# Fitting a nanobody to a Nitrosomonas UPF0125 protein

An arginine on a helix is the landmark of this site on Nit79A3_2371, a UPF0125 protein from an unclassified Nitrosomonas. Our binder is a nanobody that covers both this helix and a neighboring strand. Every structure here is predicted, and every effect is computed from the modelled interface rather than measured.

The target sequence: MTVFFQVEIVYALPHIQILEKLDVSAGCTVEQAIRRSGILDRFPEIDLIKNQLGIFGKFAQPGTHLQPNDRIEIYRPLIIDPKETRRIRAKKSLHLESRR

The starting nanobody: EVQLVESGGGVVQPGGSLRLSCAASGFTFSLHTLYWYRQAAGIERELIASISVDGDPLYADSVKGRFTISRDNSENTMYLQMNSLRAEDTGLYYCVKKGFIIIIGNDYDDVWGQGTLVTVSS

Folding the sequences together gives this model.
Amino acid sequence: MTVFFQVEIVYALPHIQILEKLDVSAGCTVEQAIRRSGILDRFPEIDLIKNQLGIFGKFAQPGTHLQPNDRIEIYRPLIIDPKETRRIRAKKSLHLESRR
Amino acid sequence: EVQLVESGGGVVQPGGSLRLSCAASGFTFSLHTLYWYRQAAGIERELIASISVDGDPLYADSVKGRFTISRDNSENTMYLQMNSLRAEDTGLYYCVKKGFIIIIGNDYDDVWGQGTLVTVSS
Repeated sequence: MTVFFQVEIVYALPHIQILEKLDVSAGCTVEQAIRRSGILDRFPEIDLIKNQLGIFGKFAQPGTHLQPNDRIEIYRPLIIDPKETRRIRAKKSLHLESRR
Repeated sequence: EVQLVESGGGVVQPGGSLRLSCAASGFTFSLHTLYWYRQAAGIERELIASISVDGDPLYADSVKGRFTISRDNSENTMYLQMNSLRAEDTGLYYCVKKGFIIIIGNDYDDVWGQGTLVTVSS
């Protein structure tokens, strides 16, 4: 017997949180719910290998099975070396345009 | 504003077929999982089918093998093909978009269409 239940998916950004509600079937995993939602298409920077995932503030694996009313949390990637971040931004000419 | 409009309901004999449509506007249709719920008199709304952004369907056991959900992103329309209809399929059928909001200060309630009645009588 197929049992449906609701979960929520949250993607936390520095100044806002994006939340999507989703109905899933029993046996659904964290990864399956995320892929079934539109959140990956809306935020293509999310990479389930690089981004840490959680349920109610505890780290979770993509294969973790969901329960009714779980809140799946997609965290920003681990802190990237600040020097590397500055190099990437320098290559993207945004800073150069701003200095005109 | 987000709007969902169901159509295609009606009266049909047992064993018959109907095709429901859900026309959507006011949001980026292709980025959302969409749902068909139904409600028989005196019973809570039940999820009967959903379709993911990639077109992958899920079905309640009560309709599996008889109903087919589909979507046409170019027409902003979702469909429910209902075959081999039974009296217990009688009810109001709703298309649903689940909540998607920026949490801070926004309403995250689901959006429901007005419903379309399907009656299956002997």

Numbering runs sequentially along each chain, without an antibody scheme. At the start, the binder's CDR2 loop gathers around that arginine, Arg36, CDR1 reaches target Arg42, and CDR3 pairs backbone to backbone with target Gln17, Leu19 and Lys21. Each round makes substitutions in the parent sequence, meaning the best nanobody so far.

Round 1. Compared with the parent sequence, the binder carrying Tyr35His/Tyr108Arg shows a predicted loss of affinity. Binder Tyr35 normally rests on target Asp23 and hydrogen-bonds to its backbone, while binder Tyr108 lies against target Leu19 and Lys21. An arginine might be repelled by that lysine, but the variant has no reliable modelled position to check.

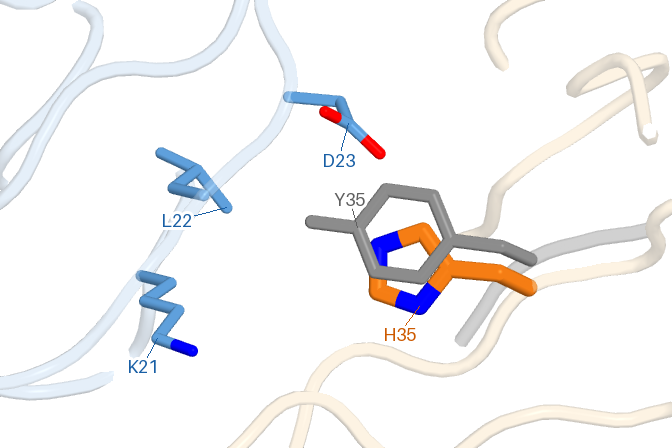
Tyr35His beside target Lys21, Leu22 and Asp23, with the old side chain gray, the new one orange and target residues blue. Each close-up shows one of several predicted models, with close polar atoms joined by dashes; the description keeps to bonds found in a majority of the models.

Round 2. The prediction for His32Arg/Lys98Val is that binding is down. Valine cannot keep binder Lys98's salt bridge to target Asp23, and arginine replaces a hydrogen-bond partner of target Arg42 with a like charge. Either could hurt, though the variant's placement is uncertain.

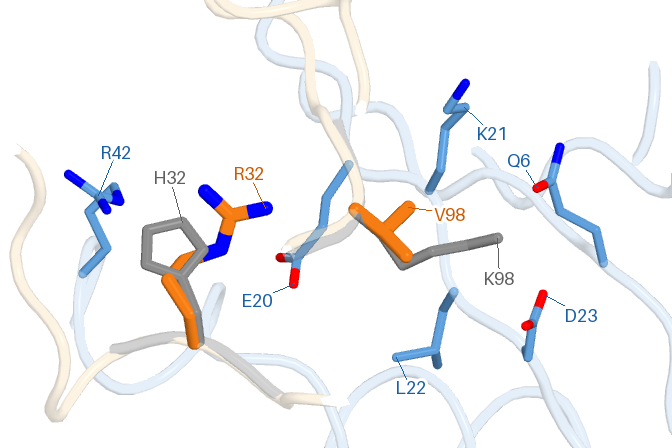
Lys98Val and His32Arg laid onto the earlier design's pose, with target Gln6, Lys21, Asp23 and Arg42.

Round 3. Tyr35Val/Ile101Val is modelled as likely looser than the parent sequence, and no trustworthy structure emerges. Binder residue 101 holds target Leu19 through its backbone, which valine could also do, so suspicion falls on losing the tyrosine's contact with target Asp23.

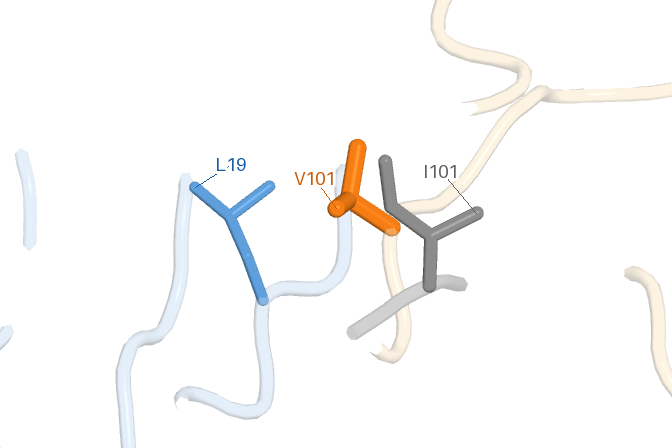
Ile101Val beside target Leu19.

Round 4. Against the parent sequence, His32Tyr/Ile103Tyr shows essentially no change in computed affinity. Binder Tyr32 leans on target Arg42 where histidine makes a hydrogen bond. Binder Tyr103 gives up the backbone pairing with target Gln17 and settles against Ile16. New packing may offset the lost bonds, and the parent sequence stays.

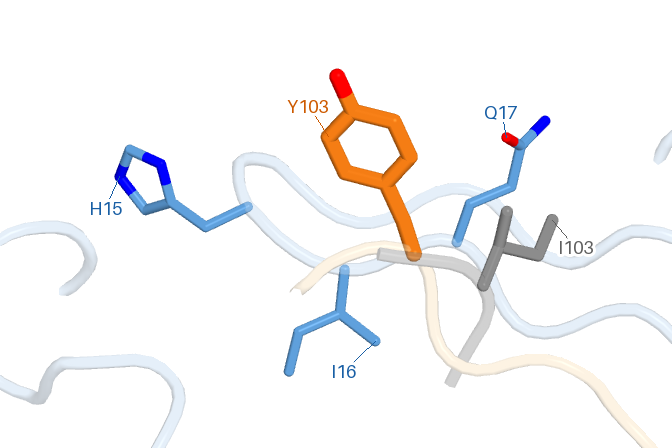
Ile103Tyr near target His15, Ile16 and Gln17, with the old binder laid onto the new pose.

Round 5. For Ile101Tyr/Ile104Ser, predicted binding is up. Binder Tyr101 keeps the backbone bond to target Leu19 and now also packs against that leucine. Binder Ile104 only grazes target His15 and Ile16, and serine makes no lasting contact. The aromatic packing is a plausible cause, though shedding a little-used hydrophobic side chain may help too. Both substitutions carry forward.

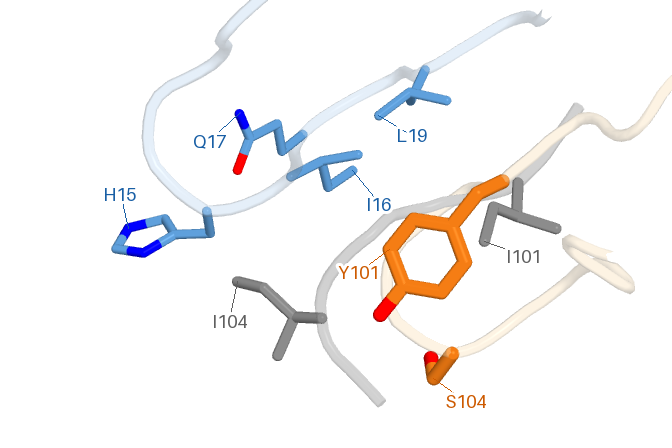
Ile101Tyr and Ile104Ser with target His15, Ile16, Gln17 and Leu19.

Round 6. Tyr35Gly/Asp56Trp is expected to bind far more loosely than the new parent sequence. Glycine strips away the ring that meets target Asp23, and tryptophan adds bulk where the binder's backbone bonds to target Arg36. The complex is too uncertain to show which matters more.

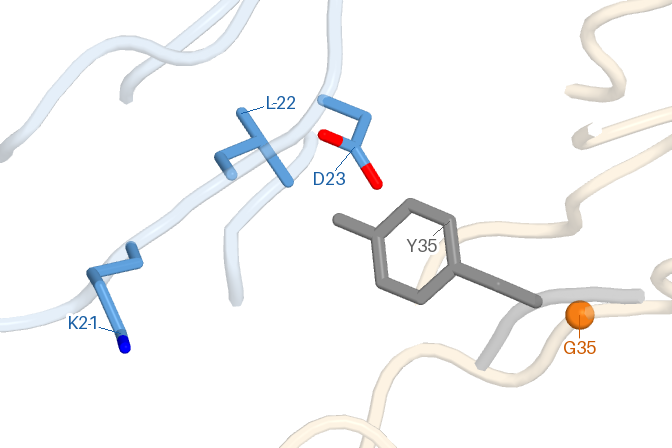
Tyr35Gly beside target Lys21, Leu22 and Asp23.

Round 7. The binder carrying Ser52Val/Asp54Trp loses predicted affinity relative to the parent sequence. Locally it looks attractive: valine still touches target Arg36, while tryptophan replaces a like-charge encounter with target Asp41 with packing and a hydrogen bond. However, binder Thr33 and Ser50 lose hydrogen bonds to target Arg36, as does binder His32 to target Arg42. The extra bulk may unseat its neighbors.

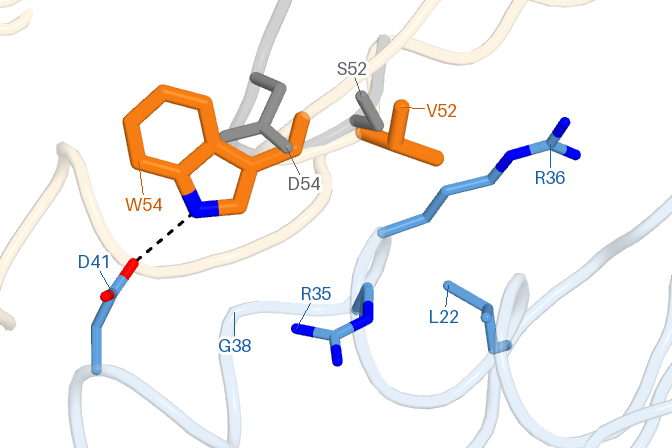
Asp54Trp and Ser52Val near target Arg35, Arg36 and Asp41, with the old binder laid onto the new pose.

Round 8. With Leu31Tyr/Tyr108Trp, computed binding goes down. Binder Tyr31 meets target Arg42 much as leucine does. Binder Trp108 stays on target Leu19 and gains a backbone bond to Lys21, but gives up packing on that lysine and the current parent's hydrogen bond to target Glu8. Binder His32 also loses its bond to target Arg42, so the bigger rings seem a poor trade.

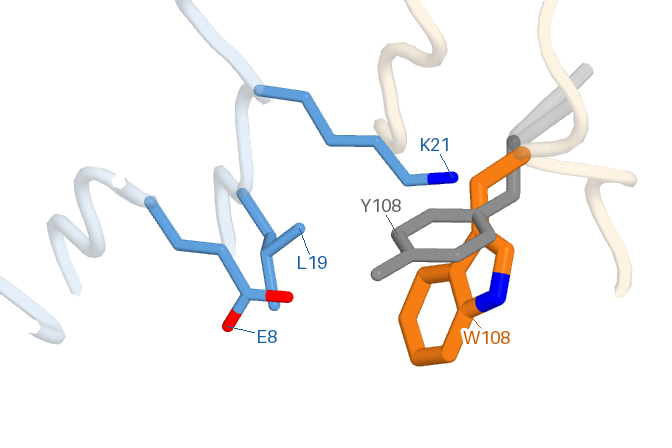
Tyr108Trp with target Glu8, Leu19 and Lys21.

Round 9. Thr33Ala/Ser52Gly is modelled as likely tighter than the parent sequence. Both smaller residues now only brush target Arg36, and threonine's hydrogen bond to its backbone is gone. The gains are nearby: binder Asp56 forms a salt bridge with that arginine, and binder Ser50 adds a backbone bond to it. Binder Asp54 leaves the like-charged target Asp41 and rests on Arg35. Trimming may let CDR2 sit better on the helix, and both substitutions are kept.

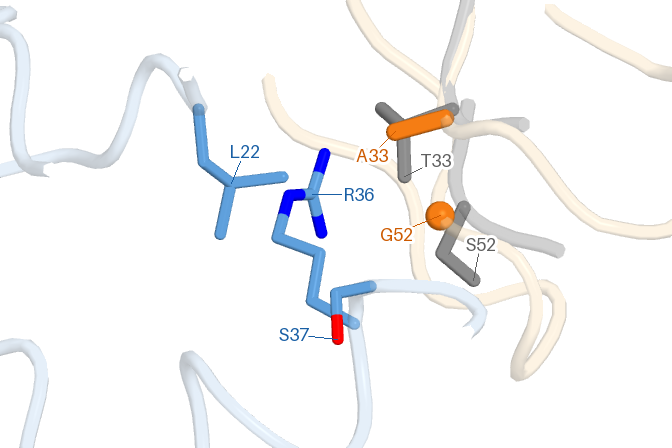
Thr33Ala and Ser52Gly with target Leu22, Arg36 and Ser37.

Round 10. Next to the parent sequence, Ile102Val/Tyr108Phe shows about the same predicted affinity. Valine touches target Ile16 as well as Ile18. Phenylalanine stays on target Lys21 but loses Leu19 and, lacking a hydroxyl, the bond to Glu8. These shifts may cancel, and neither substitution is kept.

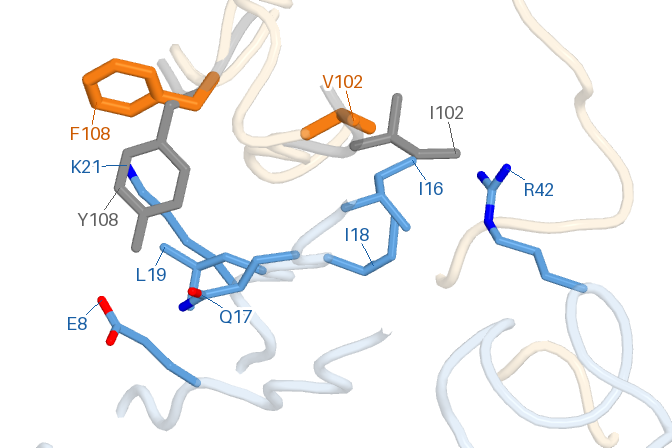
Tyr108Phe and Ile102Val with target Glu8, Ile16, Ile18, Leu19 and Lys21.

Round 11. The prediction for Lys98Ser/Ile102Met is that binding is sharply down, with no dependable placement of the binder. Methionine preserves the hydrophobic character facing target Ile18. Serine cannot replace the lysine's salt bridge to target Asp23 and is probably too short to reach Gln6, making it the likelier culprit.

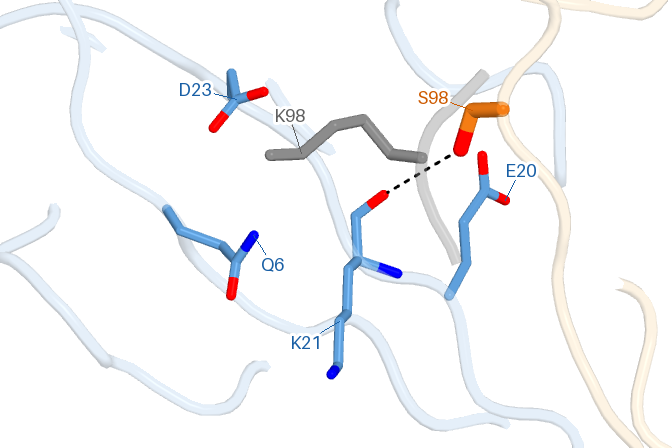
Lys98Ser with target Gln6, Glu20, Lys21 and Asp23.

Round 12. Leu58Glu/Ile102Asp is expected to be far looser than the parent sequence. Glutamate hydrogen-bonds to target Ser25 but loses leucine's contact with Val24. Aspartate abandons target Ile18 and merely skims Gln17. Placing charges against hydrophobic surfaces probably costs more than a new salt bridge from binder Asp107 to target Lys21 repays.

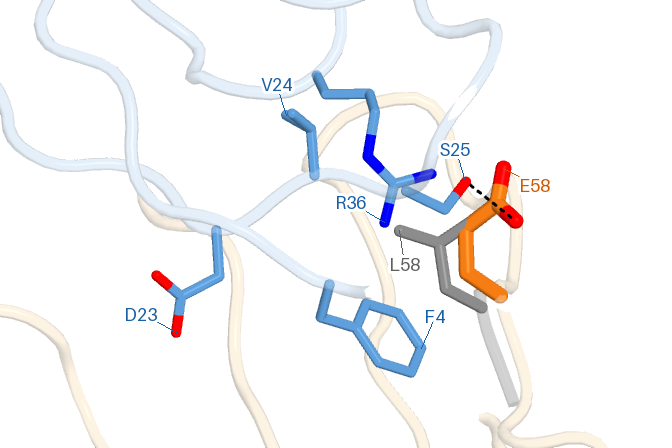
Leu58Glu with target Phe4, Val24, Ser25 and Arg36.

Round 13. Compared with the parent sequence, Leu31Thr/Val53Ala shows a gain in predicted affinity. Binder Thr31 still lies against target Asp41 and Arg42 and adds a backbone hydrogen bond to the latter. Binder Ala53 keeps its backbone pairing with target Arg36 while releasing Ser37 and Gly38. Some hydrogen bonds disappear elsewhere, but CDR3 gains packing on target Leu19 and Ile16, perhaps reflecting a better overall fit. Both substitutions join the parent sequence.

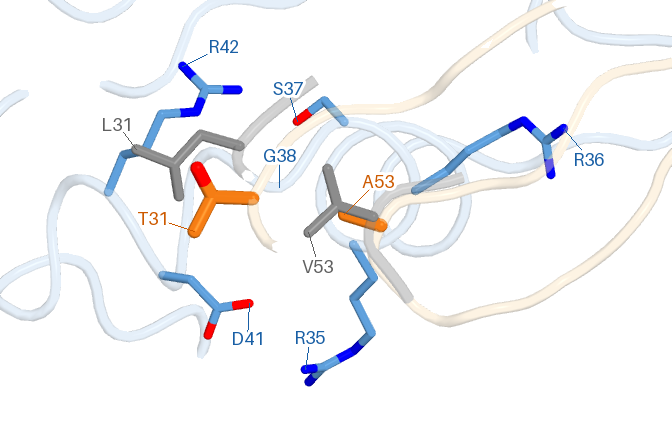
Leu31Thr and Val53Ala with target Arg36, Ser37, Gly38, Asp41 and Arg42.

Round 14. For Thr31Lys/Leu58Val, computed binding falls steeply. Lysine retains threonine's contacts, although it brings positive charge near target Arg42. Binder Leu58 spans target Phe4, Val24, Ser25 and Arg36, whereas the shorter valine reaches only Phe4. That lost packing is the most visible explanation.

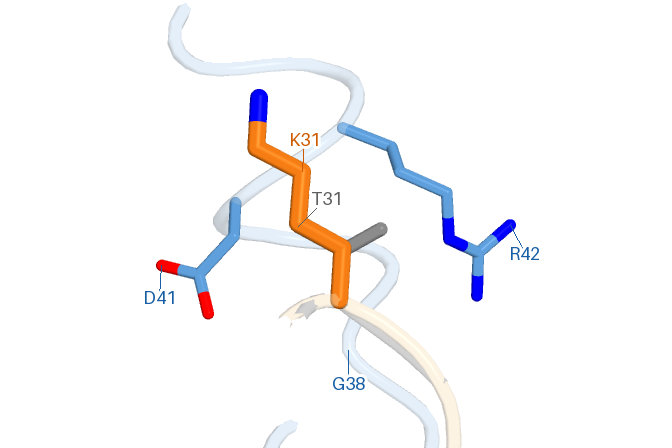
Thr31Lys with target Gly38, Asp41 and Arg42.

Round 15. Tyr35His/Ile102Leu is modelled as likely looser than the parent sequence. Leucine touches target Ile16 just as isoleucine does. Histidine still rests on target Asp23 but misses the hydrogen bond to its backbone, suggesting that the reach of tyrosine's hydroxyl matters.

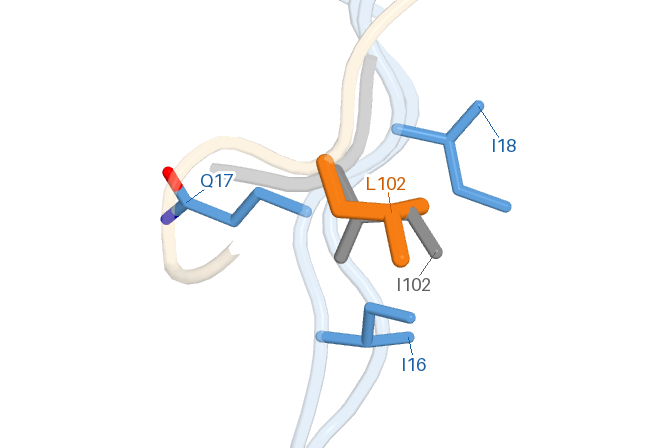
Ile102Leu with target Ile16, Gln17 and Ile18.

Round 16. The binder carrying Thr31Arg/Ala33Ser has lower predicted affinity than the parent sequence. Serine gains a hydrogen bond to the backbone of target Arg36, but binder Arg31 loses the backbone bond to target Arg42. Binder Lys98 and Gly99 also lose their hold on target Lys21, hinting that the disturbance spreads to CDR3.

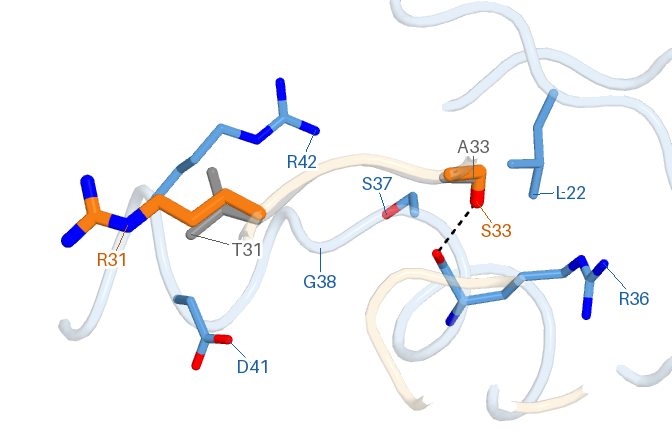
Thr31Arg and Ala33Ser with target Leu22, Arg36, Asp41 and Arg42.

Round 17. With Gly52Asp/Gly99Trp, predicted binding is down by a wide margin. Binder Gly52 sits by target Arg36, and binder Gly99 pairs with the backbone of target Lys21. These spots may lack room for the new side chains, though there is no reliable structure to confirm it.

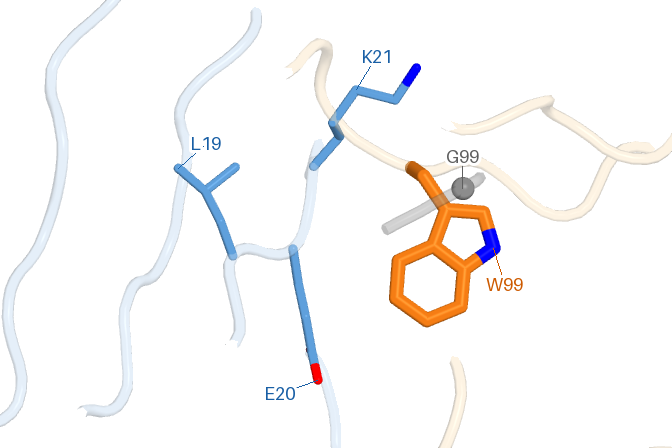
Gly99Trp laid onto the earlier design's pose, with target Leu19, Glu20 and Lys21.

The best design comes from round 13 and carries Leu31Thr/Thr33Ala/Ser52Gly/Val53Ala/Ile101Tyr/Ile104Ser. Its interface is confidently modelled, and it is predicted to bind far better than the starting nanobody.

The final sequence: EVQLVESGGGVVQPGGSLRLSCAASGFTFSTHALYWYRQAAGIERELIASIGADGDPLYADSVKGRFTISRDNSENTMYLQMNSLRAEDTGLYYCVKKGFYIISGNDYDDVWGQGTLVTVSS

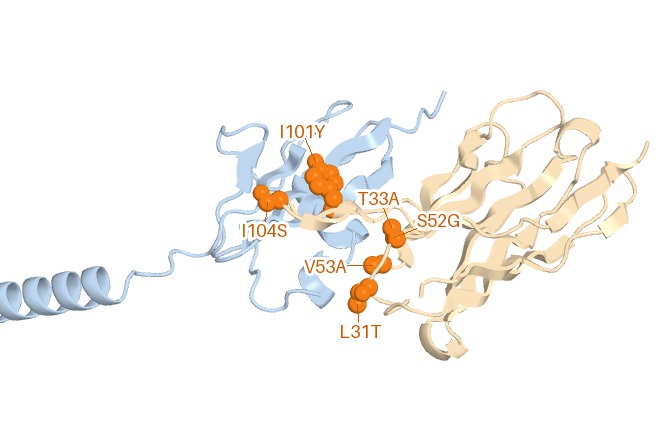
The final complex, with the target pale blue, the binder pale orange and side chains that differ from the start as orange spheres.

So what does this target want? Substitutions always come in pairs here, so preferences at single positions are inferences. Along the strand, the predictions favor backbone pairing from binder Gly99, Tyr101 and Ile103 to target Lys21, Leu19 and Gln17, with an aromatic ring at binder position 101 and a hydrophobic residue such as isoleucine or valine at 102. They also favor keeping binder Tyr35 and Lys98 against target Asp23, since every variant replacing either fares worse.

At the helix, the predictions favor small residues at binder positions 31, 33, 52 and 53, a salt bridge from binder Asp56 to target Arg36, and the full hydrophobic reach of binder Leu58. They argue against long positive side chains at binder position 31, acids at 58 and 102, and bulk at 52 or 99. A new contact seems worth having only if the surrounding interface still fits.